# Side-chain swaps in a minibinder against EEF1A lysine methyltransferase 3

The target was EEF1A lysine methyltransferase 3 from jawed vertebrates, an enzyme that methylates the translation elongation factor eEF1A. The site consisted mostly of loops, with a few strand and helix residues, and mixed aromatic, aliphatic and charged side chains.

Target sequence: MASSRTDPETEPESVFPREIRLFTDSYSESSRFCFCGHELSITQNFGSRLGVAARVWDAALSLCDYFESQNVDFRGKKVIELGAGTGIVGILAALQGGDVTITDLPVALEQIQDNVHANVPPGGRARVCALSWGIDQHVFPGNYDLVLGADIVYLEPTFPLLLGTLRHLCGPHGTIYLASKMRAEHGAETFFRRLLPQHFHLELAQRDEDVNVNIYRARHREVAPAGQHPFC

The binder had 78 residues, with two helices to consider at the interface, and at first the model could not place it reliably on the target.

Starting sequence: GLTREEIEYDERQIKKISRILGILSKQIAALGAFMERTKARGEASEHQMLIYRTVAQRLVLAFEDDTREREARARRLQ

A model of the two together, with the target as the first chain:
């Protein structure tokens, strides 16, 4: 029984041929992070599967720091994270009481799930789902209170797809938080100066010069300013 | 300035990054070869693989930038 079923899922329905599955040269490490009084143990994996970059980048750390320093309230909030990587941002949101859906490409989900299991106790609300921008966002409701992303603005061909995904997911009174390291080669300035403002009121919530990270906060343009009375 | 411990930490990170870059380089090459063999099929798998290859290329740039930042810190001590 200690099964040597070494290859039940390496067979033909994979879009990745066998030579791509030879990405067995991989690297893994675990690190501890502390935010909002929680100690998180996050495993970071590289090269175990195609396209996986489960590193905790500066943008994710800056966003976690920002949530801590600003006492952002996650309790009672419907939260979705895009391009989660290790999942650290969404995990923190869940530990802070959010009802969190943590998303990335299918190849990253196992690693994110492992980090959720290691850090989110029973009774915490964190689920891990596949989401390919511009393809299957519509299986998710369009009523999230918070939409989170750390260092997800770096692939120019995906920018229109990301924008459409944000427009669908963010509820009419929802808030989008995007943290980005502002590398010139990523095209982030085009996304934040041209694309995102076409549909959202965008403000720079914080800039960290030491690590070159901007945190942007965005809300739908037709939404009344915060503090307008809701009916009900 | 950096302490000896901080310098040694940065040196270890640079070696780790070099290993990661080697892994990503192999992934990029394998994706390119696969995409070239299958592009006549015009399937969604080809589009997905283009995305994965582009992600890997951008990760290479991010890791190279990390290396440059660590090297620049060492030079400022002089």
């Amino acid at each position: 029984m200690a099964s040597s079923r070494t290859d039940p899922e390496t067979e033909p329905e994979s879009v990745f041929p066998r030579e791509i599955r030879l990405f067995t040269d991989s690297y893994s490490e675990s690190s501890r992070f502390c935010f909002c009084g929680h100690e998180l143990s996050i495993t970071q994996n590289f090269g175990s599967r195609l396209g996986v970059a489960a590193r905790v980048w500066d943008a994710a750390l800056s966003l976690c720091d920002y949530f801590e320093s600003q006492n952002v309230d996650f309790r009672g909030k419907k939260v979705i994270e895009l391009g989660a990587g290790t999942g650290i941002v969404g995990i923190l949101a869940a530990l802070q009481g959010g009802d969190v859906t943590i998303t990335d490409l299918p190849v990253a989900l196992e690693q994110i799930q492992d980090n959720v299991h290691a850090n989110v106790p029973p009774g915490g609300r964190a689920r891990v789902c596949a989401l390919s921008w511009g393809i299957d966002q519509h299986v998710f409701p369009g009523n999230y209170d918070l939409v989170l992303g750390a260092d997800i603005v770096y692939l120019e061909p995906t920018f229109p797809l990301l924008l459409g995904t944000l427009r669908h997911l963010c509820g009419p009174h929802g808030t989008i938080y995007l943290a980005s390291k502002m590398r010139a080669e990523h095209g982030a300035e085009t996304f934040f100066r041209r694309l995102l403002p076409q549909h959202f009121h965008l403000e720079l919530a914080q800039r960290d010069e030491d690590v070159n990270v901007n945190i942007y906060r965005a809300r739908h343009r037709e939404v009344a300013p915060a503090g307008q009375h809701p009916f009900c | 300035g950096l302490t000896r411990e901080e310098i040694e930490y940065d040196e270890r990170q640079i070696k780790k990054i070099s290993r990661i870059l080697g892994i990503l380089s192999k992934q990029i090459a394998a994706l390119g070869a696969f995409m070239e063999r299958t592009k006549a099929r015009g399937e969604a798998s080809e589009h997905q693989m283009l995305i994965y290859r582009t992600v890997a290329q951008r990760l290479v740039l991010a890791f190279e930038d990390d290396t440059r930042e660590r090297e620049a810190r060492a030079r400022r001590l002089q």

All structures and outcomes here were predicted by computer, and none was measured. Each mutant was compared with the parent sequence, meaning the best design up to that point.

## Asp65→Ile

Asp65→Ile, on helix 2, was expected to enhance affinity greatly. The binder now took up a defined pose, with Ile65 against the target's Trp57. An aliphatic side chain suits an indole face, although removing one of two adjacent acids, Asp65 and Asp66, may also have mattered. This mutant became the parent sequence.

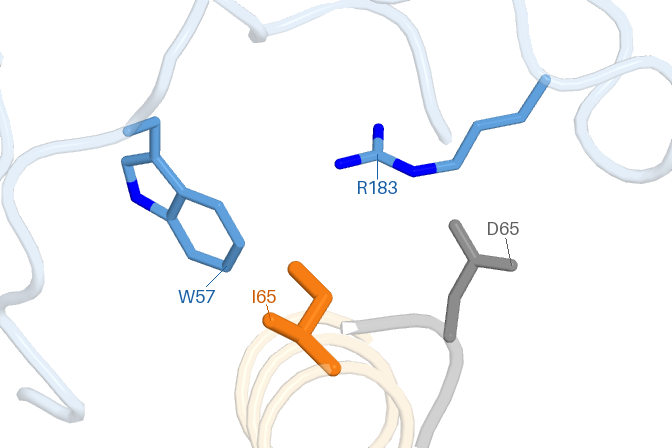
Binder Asp65→Ile near target Trp57 and Arg183, with the old side chain gray, the new one orange and target residues blue. The close-ups each come from a single predicted structure, whose polar contacts are dashed; a bond that most other predictions lack is treated as absent in the text.

## Val55→Ile + Asp66→Leu

Together, these helix 2 swaps were expected to reduce affinity sharply. Ile55 traded valine's contact with target Gly51 for target Phe16, Val52 and Leu105. Leu66 only grazed target Phe46 and Arg55, giving up the salt bridge from Asp66 to that arginine. Binder Glu69 picked up the bridge, but binder Gln57 lost its hydrogen bond to target His186. Neither swap could be blamed alone, and both were dropped.

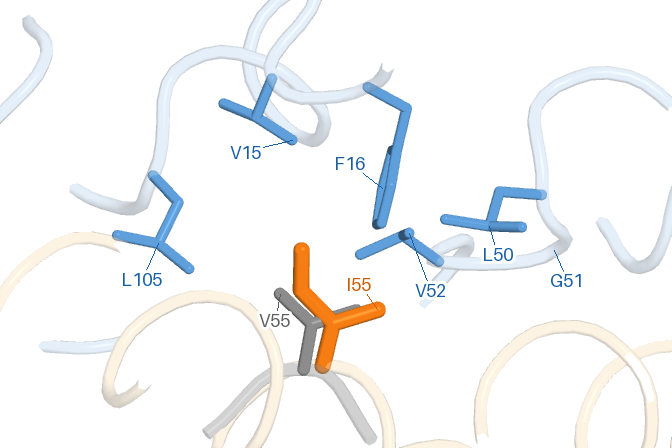
Binder Val55→Ile among target Phe16, Gly51, Val52 and Leu105.

## Gln27→Met

This helix 1 swap left predicted affinity essentially unchanged. Gln27 had lain against target Phe23 and Leu50, whereas methionine reached target Gly47 and Val52. Binder Ile23 and Lys26 gained contact with target Phe23, while binder Ala30 lost it. Packing seemed to be redistributed without net benefit, and glutamine stayed.

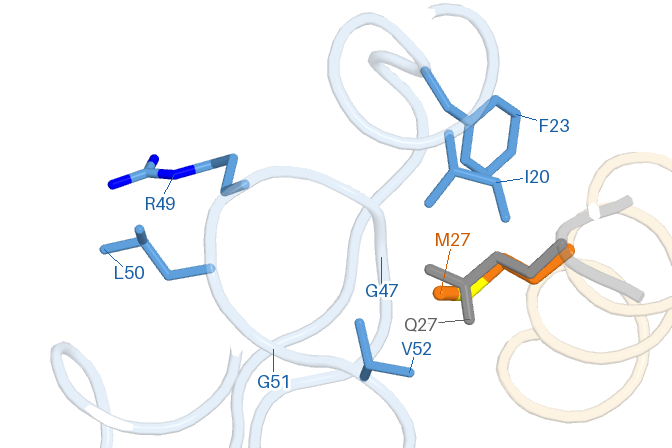
Binder Gln27→Met with target Phe23, Gly47, Leu50 and Val52.

## Leu50→Gln

A large reduction in affinity was expected from Leu50→Gln on helix 2. Leucine had rested on target Pro157 and Thr158, but glutamine found no stable partner. The pose shifted, and binder Thr54 and Gln57 both left target Tyr154. A polar amide was probably a poor match for the proline ring and threonine methyl, so leucine was retained.

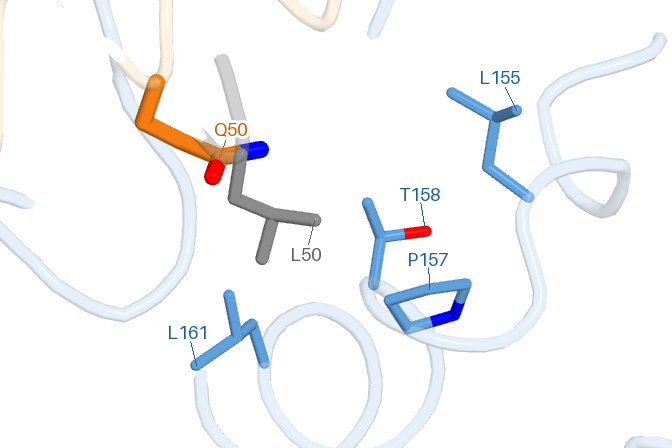
Binder Leu50→Gln beside target Pro157 and Thr158.

## Asp66→Tyr

Asp66→Tyr was also expected to reduce affinity greatly. It removed the carboxylate that had paired with target Arg55, and the mutant could no longer be positioned with confidence. That charge pair may have helped anchor this parent sequence, which remained as it was.

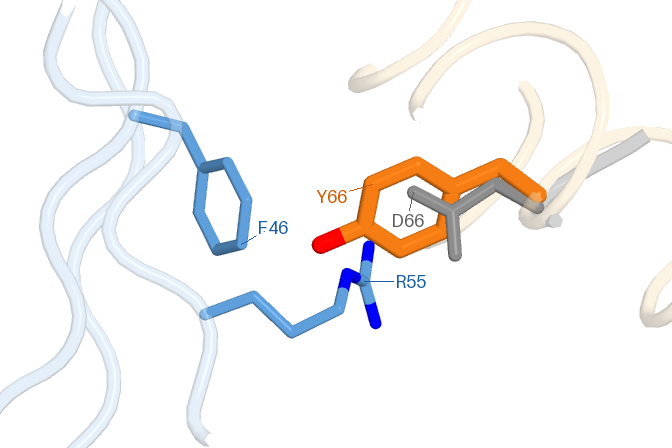
Binder Asp66→Tyr, superimposed on the earlier design's pose, with target Phe46 and Arg55.

## Arg19→Tyr + Arg58→His

Predicted affinity fell steeply with this pair of swaps. On helix 1, Arg19 had formed a salt bridge with target Asp25 and a hydrogen bond to the backbone of target Ser26, while lying along target Tyr27; tyrosine kept only the last of these. On helix 2, His58 hydrogen-bonded to target Tyr154 but lacked arginine's salt bridge to target Asp104. Lost charge pairing was a plausible cause, though the two effects could not be separated. Both arginines stayed.

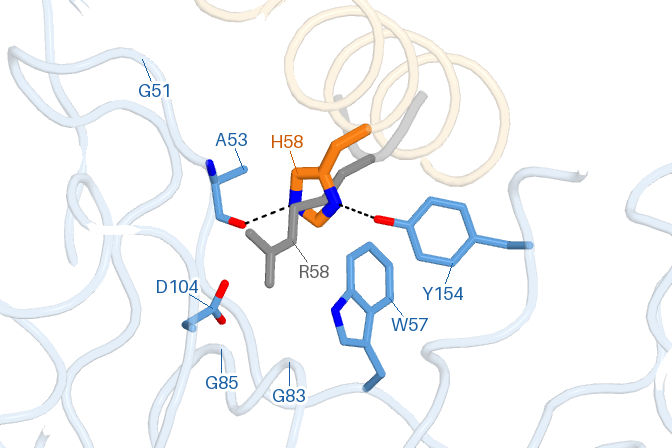
Binder Arg58→His near target Trp57, Asp104 and Tyr154.

## Gln57→Met

Gln57→Met, on helix 2, was expected to enhance affinity. Glutamine had touched target Tyr154 and hydrogen-bonded to target His186, whereas methionine lay against both rings. A flexible thioether fits well against aromatic surfaces and is cheaper to bury than an amide, which probably outweighed the lost hydrogen bond. Met57 joined Ile65 in the parent sequence.

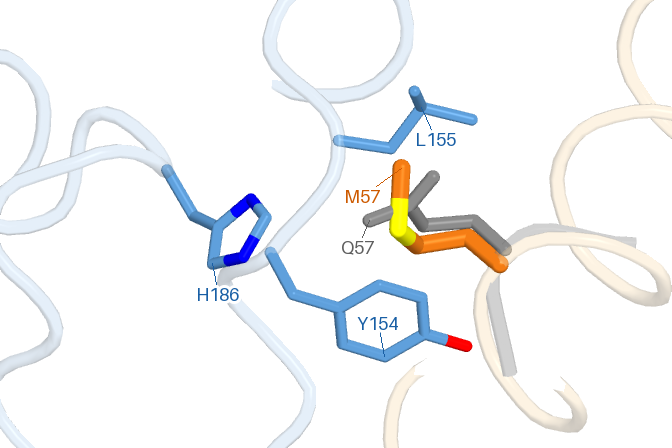
Binder Gln57→Met with target Tyr154, Leu155 and His186.

## Asp66→Tyr with Met57 present

On the updated parent sequence, Asp66→Tyr was expected to reduce affinity. This time a pose held, with the tyrosine against target Phe46 and hydrogen-bonded to target Gln44. However, the salt bridge to target Arg55 was gone, as was one from binder Lys16 to target Glu29. The new contacts apparently did not compensate, and the mutant was set aside.

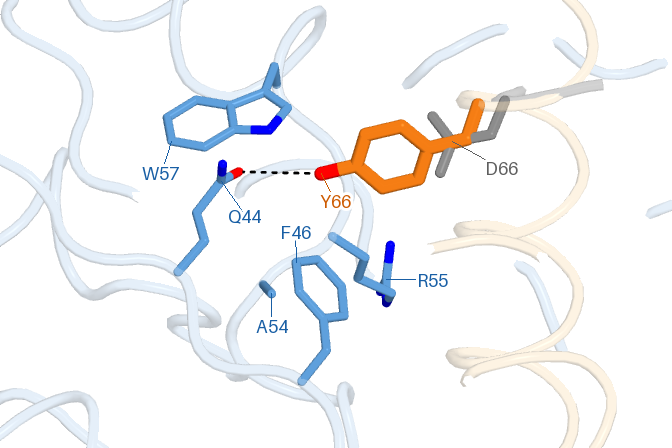
Binder Asp66→Tyr among target Gln44, Phe46 and Arg55.

## Ile20→Thr + Leu61→Val

This double swap was expected to reduce affinity severely. On helix 1, Ile20 had sat against target Tyr27 and Phe46. On helix 2, Leu61 had nestled among target Trp57, Tyr154, Arg183 and His186. With both side chains smaller, no reliable pose emerged. Either or both might have left an aromatic patch underfilled, and neither swap was kept.

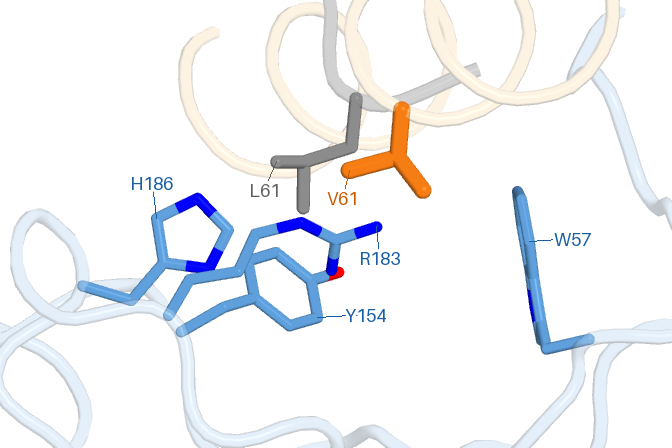
Binder Leu61→Val amid target Trp57, Tyr154, Arg183 and His186.

## Leu31→Val

Reduced affinity was expected for Leu31→Val on helix 1. Leucine had spanned target Phe16 and Leu50, while valine reached only Phe16. Shorter reach and valine's weaker helix propensity were both possible causes. A new contact between binder Leu24 and target Val52 did not make up the difference, so Leu31 remained.

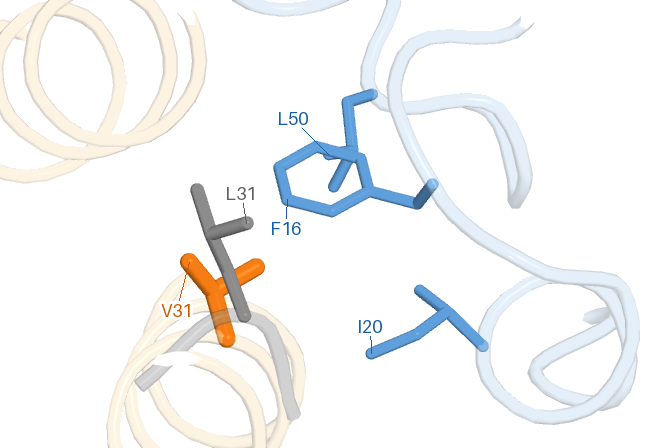
Binder Leu31→Val near target Phe16, Ile20 and Leu50.

## Thr54→Val

Thr54→Val made no appreciable difference to expected affinity. Replacing the hydroxyl with a methyl preserved the size of this helix 2 residue, and its contact moved from target Tyr154 to Leu155. The hydroxyl therefore seemed dispensable, but threonine was left in place.

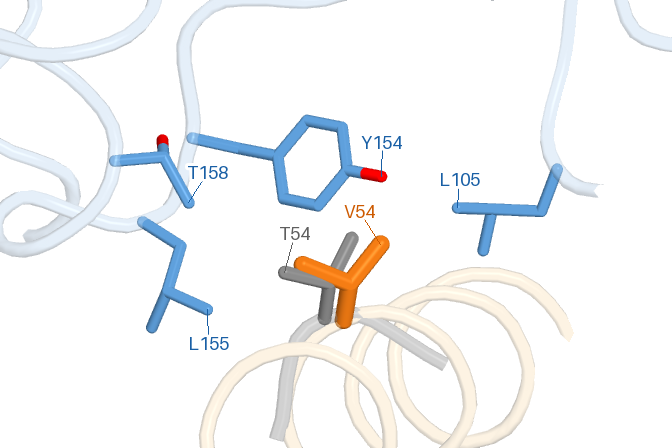
Binder Thr54→Val beside target Tyr154 and Leu155.

## Ile65→Asp + Asp66→Tyr

Made together, Ile65→Asp and Asp66→Tyr were expected to enhance affinity. Ile65 had leaned on target Arg55 and Trp57; aspartate instead formed salt bridges with target Arg55, Lys181 and Arg183. Tyr66 gave up its predecessor's salt bridge and lay against target Phe46 and Arg55.

This mutant differed from the preceding Asp66→Tyr mutant only at position 65, so the aspartate was what turned that loss into a gain. It presumably took over the pairing with Arg55 from a better position within the basic cluster. Yet the starting design had also carried Asp65, next to Asp66 and without Met57, so its value appeared to depend on context. Both swaps entered the parent sequence.

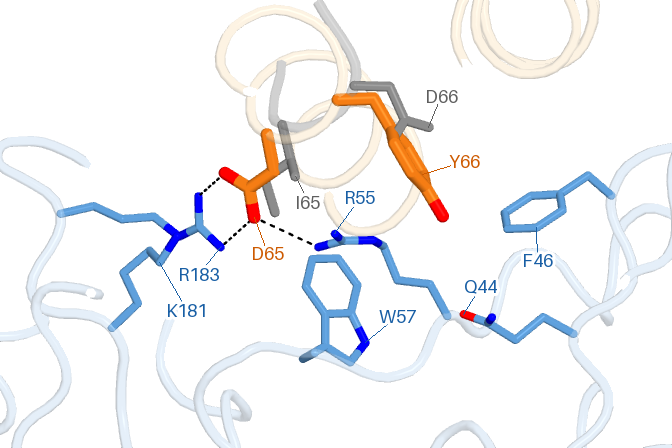
Binder Ile65→Asp + Asp66→Tyr with target Phe46, Arg55, Trp57, Lys181 and Arg183.

## Ile23→Pro

Ile23→Pro, within helix 1, was expected to reduce affinity. Isoleucine had covered target Asp25, Ser26, Tyr27 and Phe46, whereas proline met only target Phe23. Binder Arg19 also lost its hydrogen bond to the target Ser26 backbone. Proline has little reach and no backbone NH, so it probably disturbed the helix as well as the packing. It was not adopted.

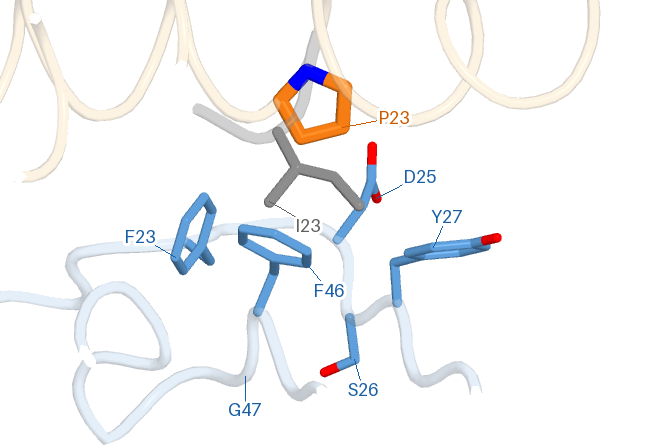
Binder Ile23→Pro near target Phe23, Asp25, Ser26, Tyr27 and Phe46.

## Leu59→Lys

Expected affinity held about level with Leu59→Lys on helix 2. Leucine had only brushed target Leu50, and lysine was similarly peripheral to target Leu50 and Gly51. A charge at the rim can probably remain solvated, which would explain the tolerance. The parent sequence kept leucine.

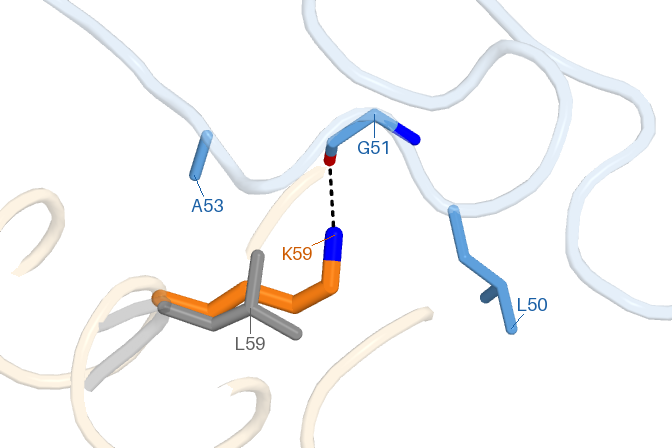
Binder Leu59→Lys beside target Leu50 and Gly51.

## Leu50→Ile

Leu50→Ile was predicted to be roughly neutral for affinity. Isoleucine lost the contact with target Thr158 but stayed on Pro157. Set beside the glutamine result, this suggested that nonpolar character mattered more here than exact branching. Leucine was carried forward.

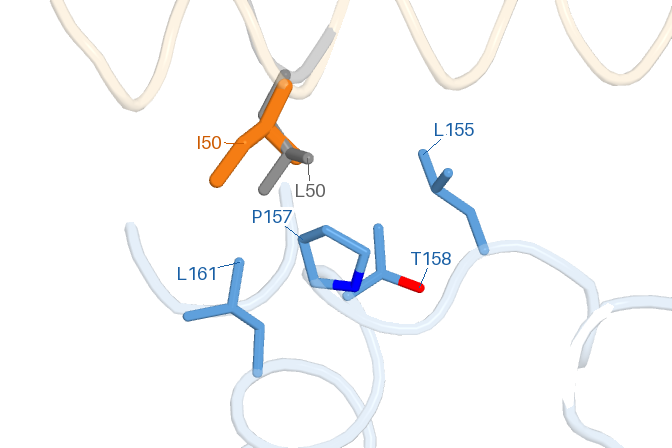
Binder Leu50→Ile with target Pro157 and Thr158.

## Arg53→Glu

Reversing this helix 2 charge was expected to leave affinity much the same. Arg53 had rested against target Leu155, which glutamate scarcely reached. The arginine had no salt bridge to the target to lose, so its charge probably counted for little. The swap was not retained.

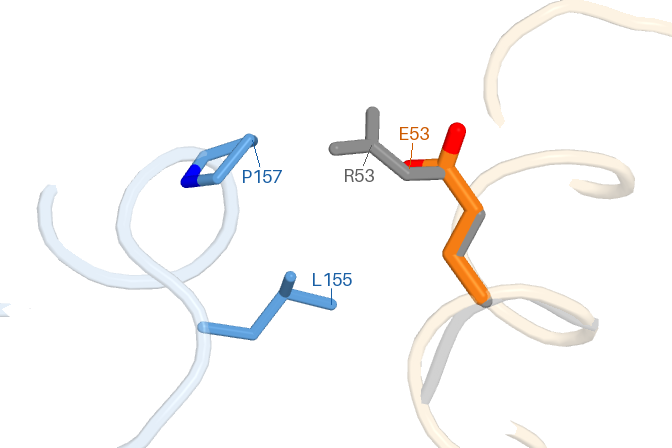
Binder Arg53→Glu near target Leu155 and Pro157.

## The resulting design

The best design overall was the Ile65→Asp + Asp66→Tyr mutant. Because position 65 had returned to aspartate, it differed from the start only by Gln57→Met + Asp66→Tyr. Its interface was modelled with confidence, and its expected affinity was far above that of the starting design.

Final sequence: GLTREEIEYDERQIKKISRILGILSKQIAALGAFMERTKARGEASEHQMLIYRTVAMRLVLAFEDYTREREARARRLQ

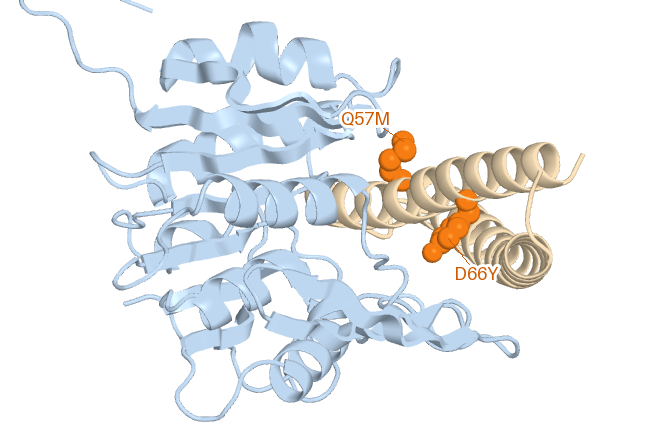
The whole final complex, with the target pale blue, the binder pale orange and side chains differing from the start as orange spheres.

## What this target wanted from a binder

On helix 2, the predictions favored an aliphatic residue, leucine or isoleucine, at position 50 against target Pro157, and methionine over glutamine at 57 against target Tyr154 and His186. They also favored an acid within reach of target Arg55. The best arrangement put Asp65 into the target's Arg55, Lys181 and Arg183 cluster, with Tyr66 against target Phe46.

On helix 1, they favored full-length hydrophobic side chains: Ile23 by target Tyr27 and Phe46, and Leu31 by target Phe16. Binder Ile20 and Leu61 sat in aromatic patches, while binder Arg19 and Arg58 paired with target Asp25 and Asp104. These looked worth preserving, though they were only ever changed in pairs. Binder positions 27, 53, 54 and 59 tolerated the alternatives tried.

The predictions argued against a polar amide at binder position 50, proline at 23, smaller side chains on the hydrophobic contacts, and removing the acid at 66 without supplying one at 65.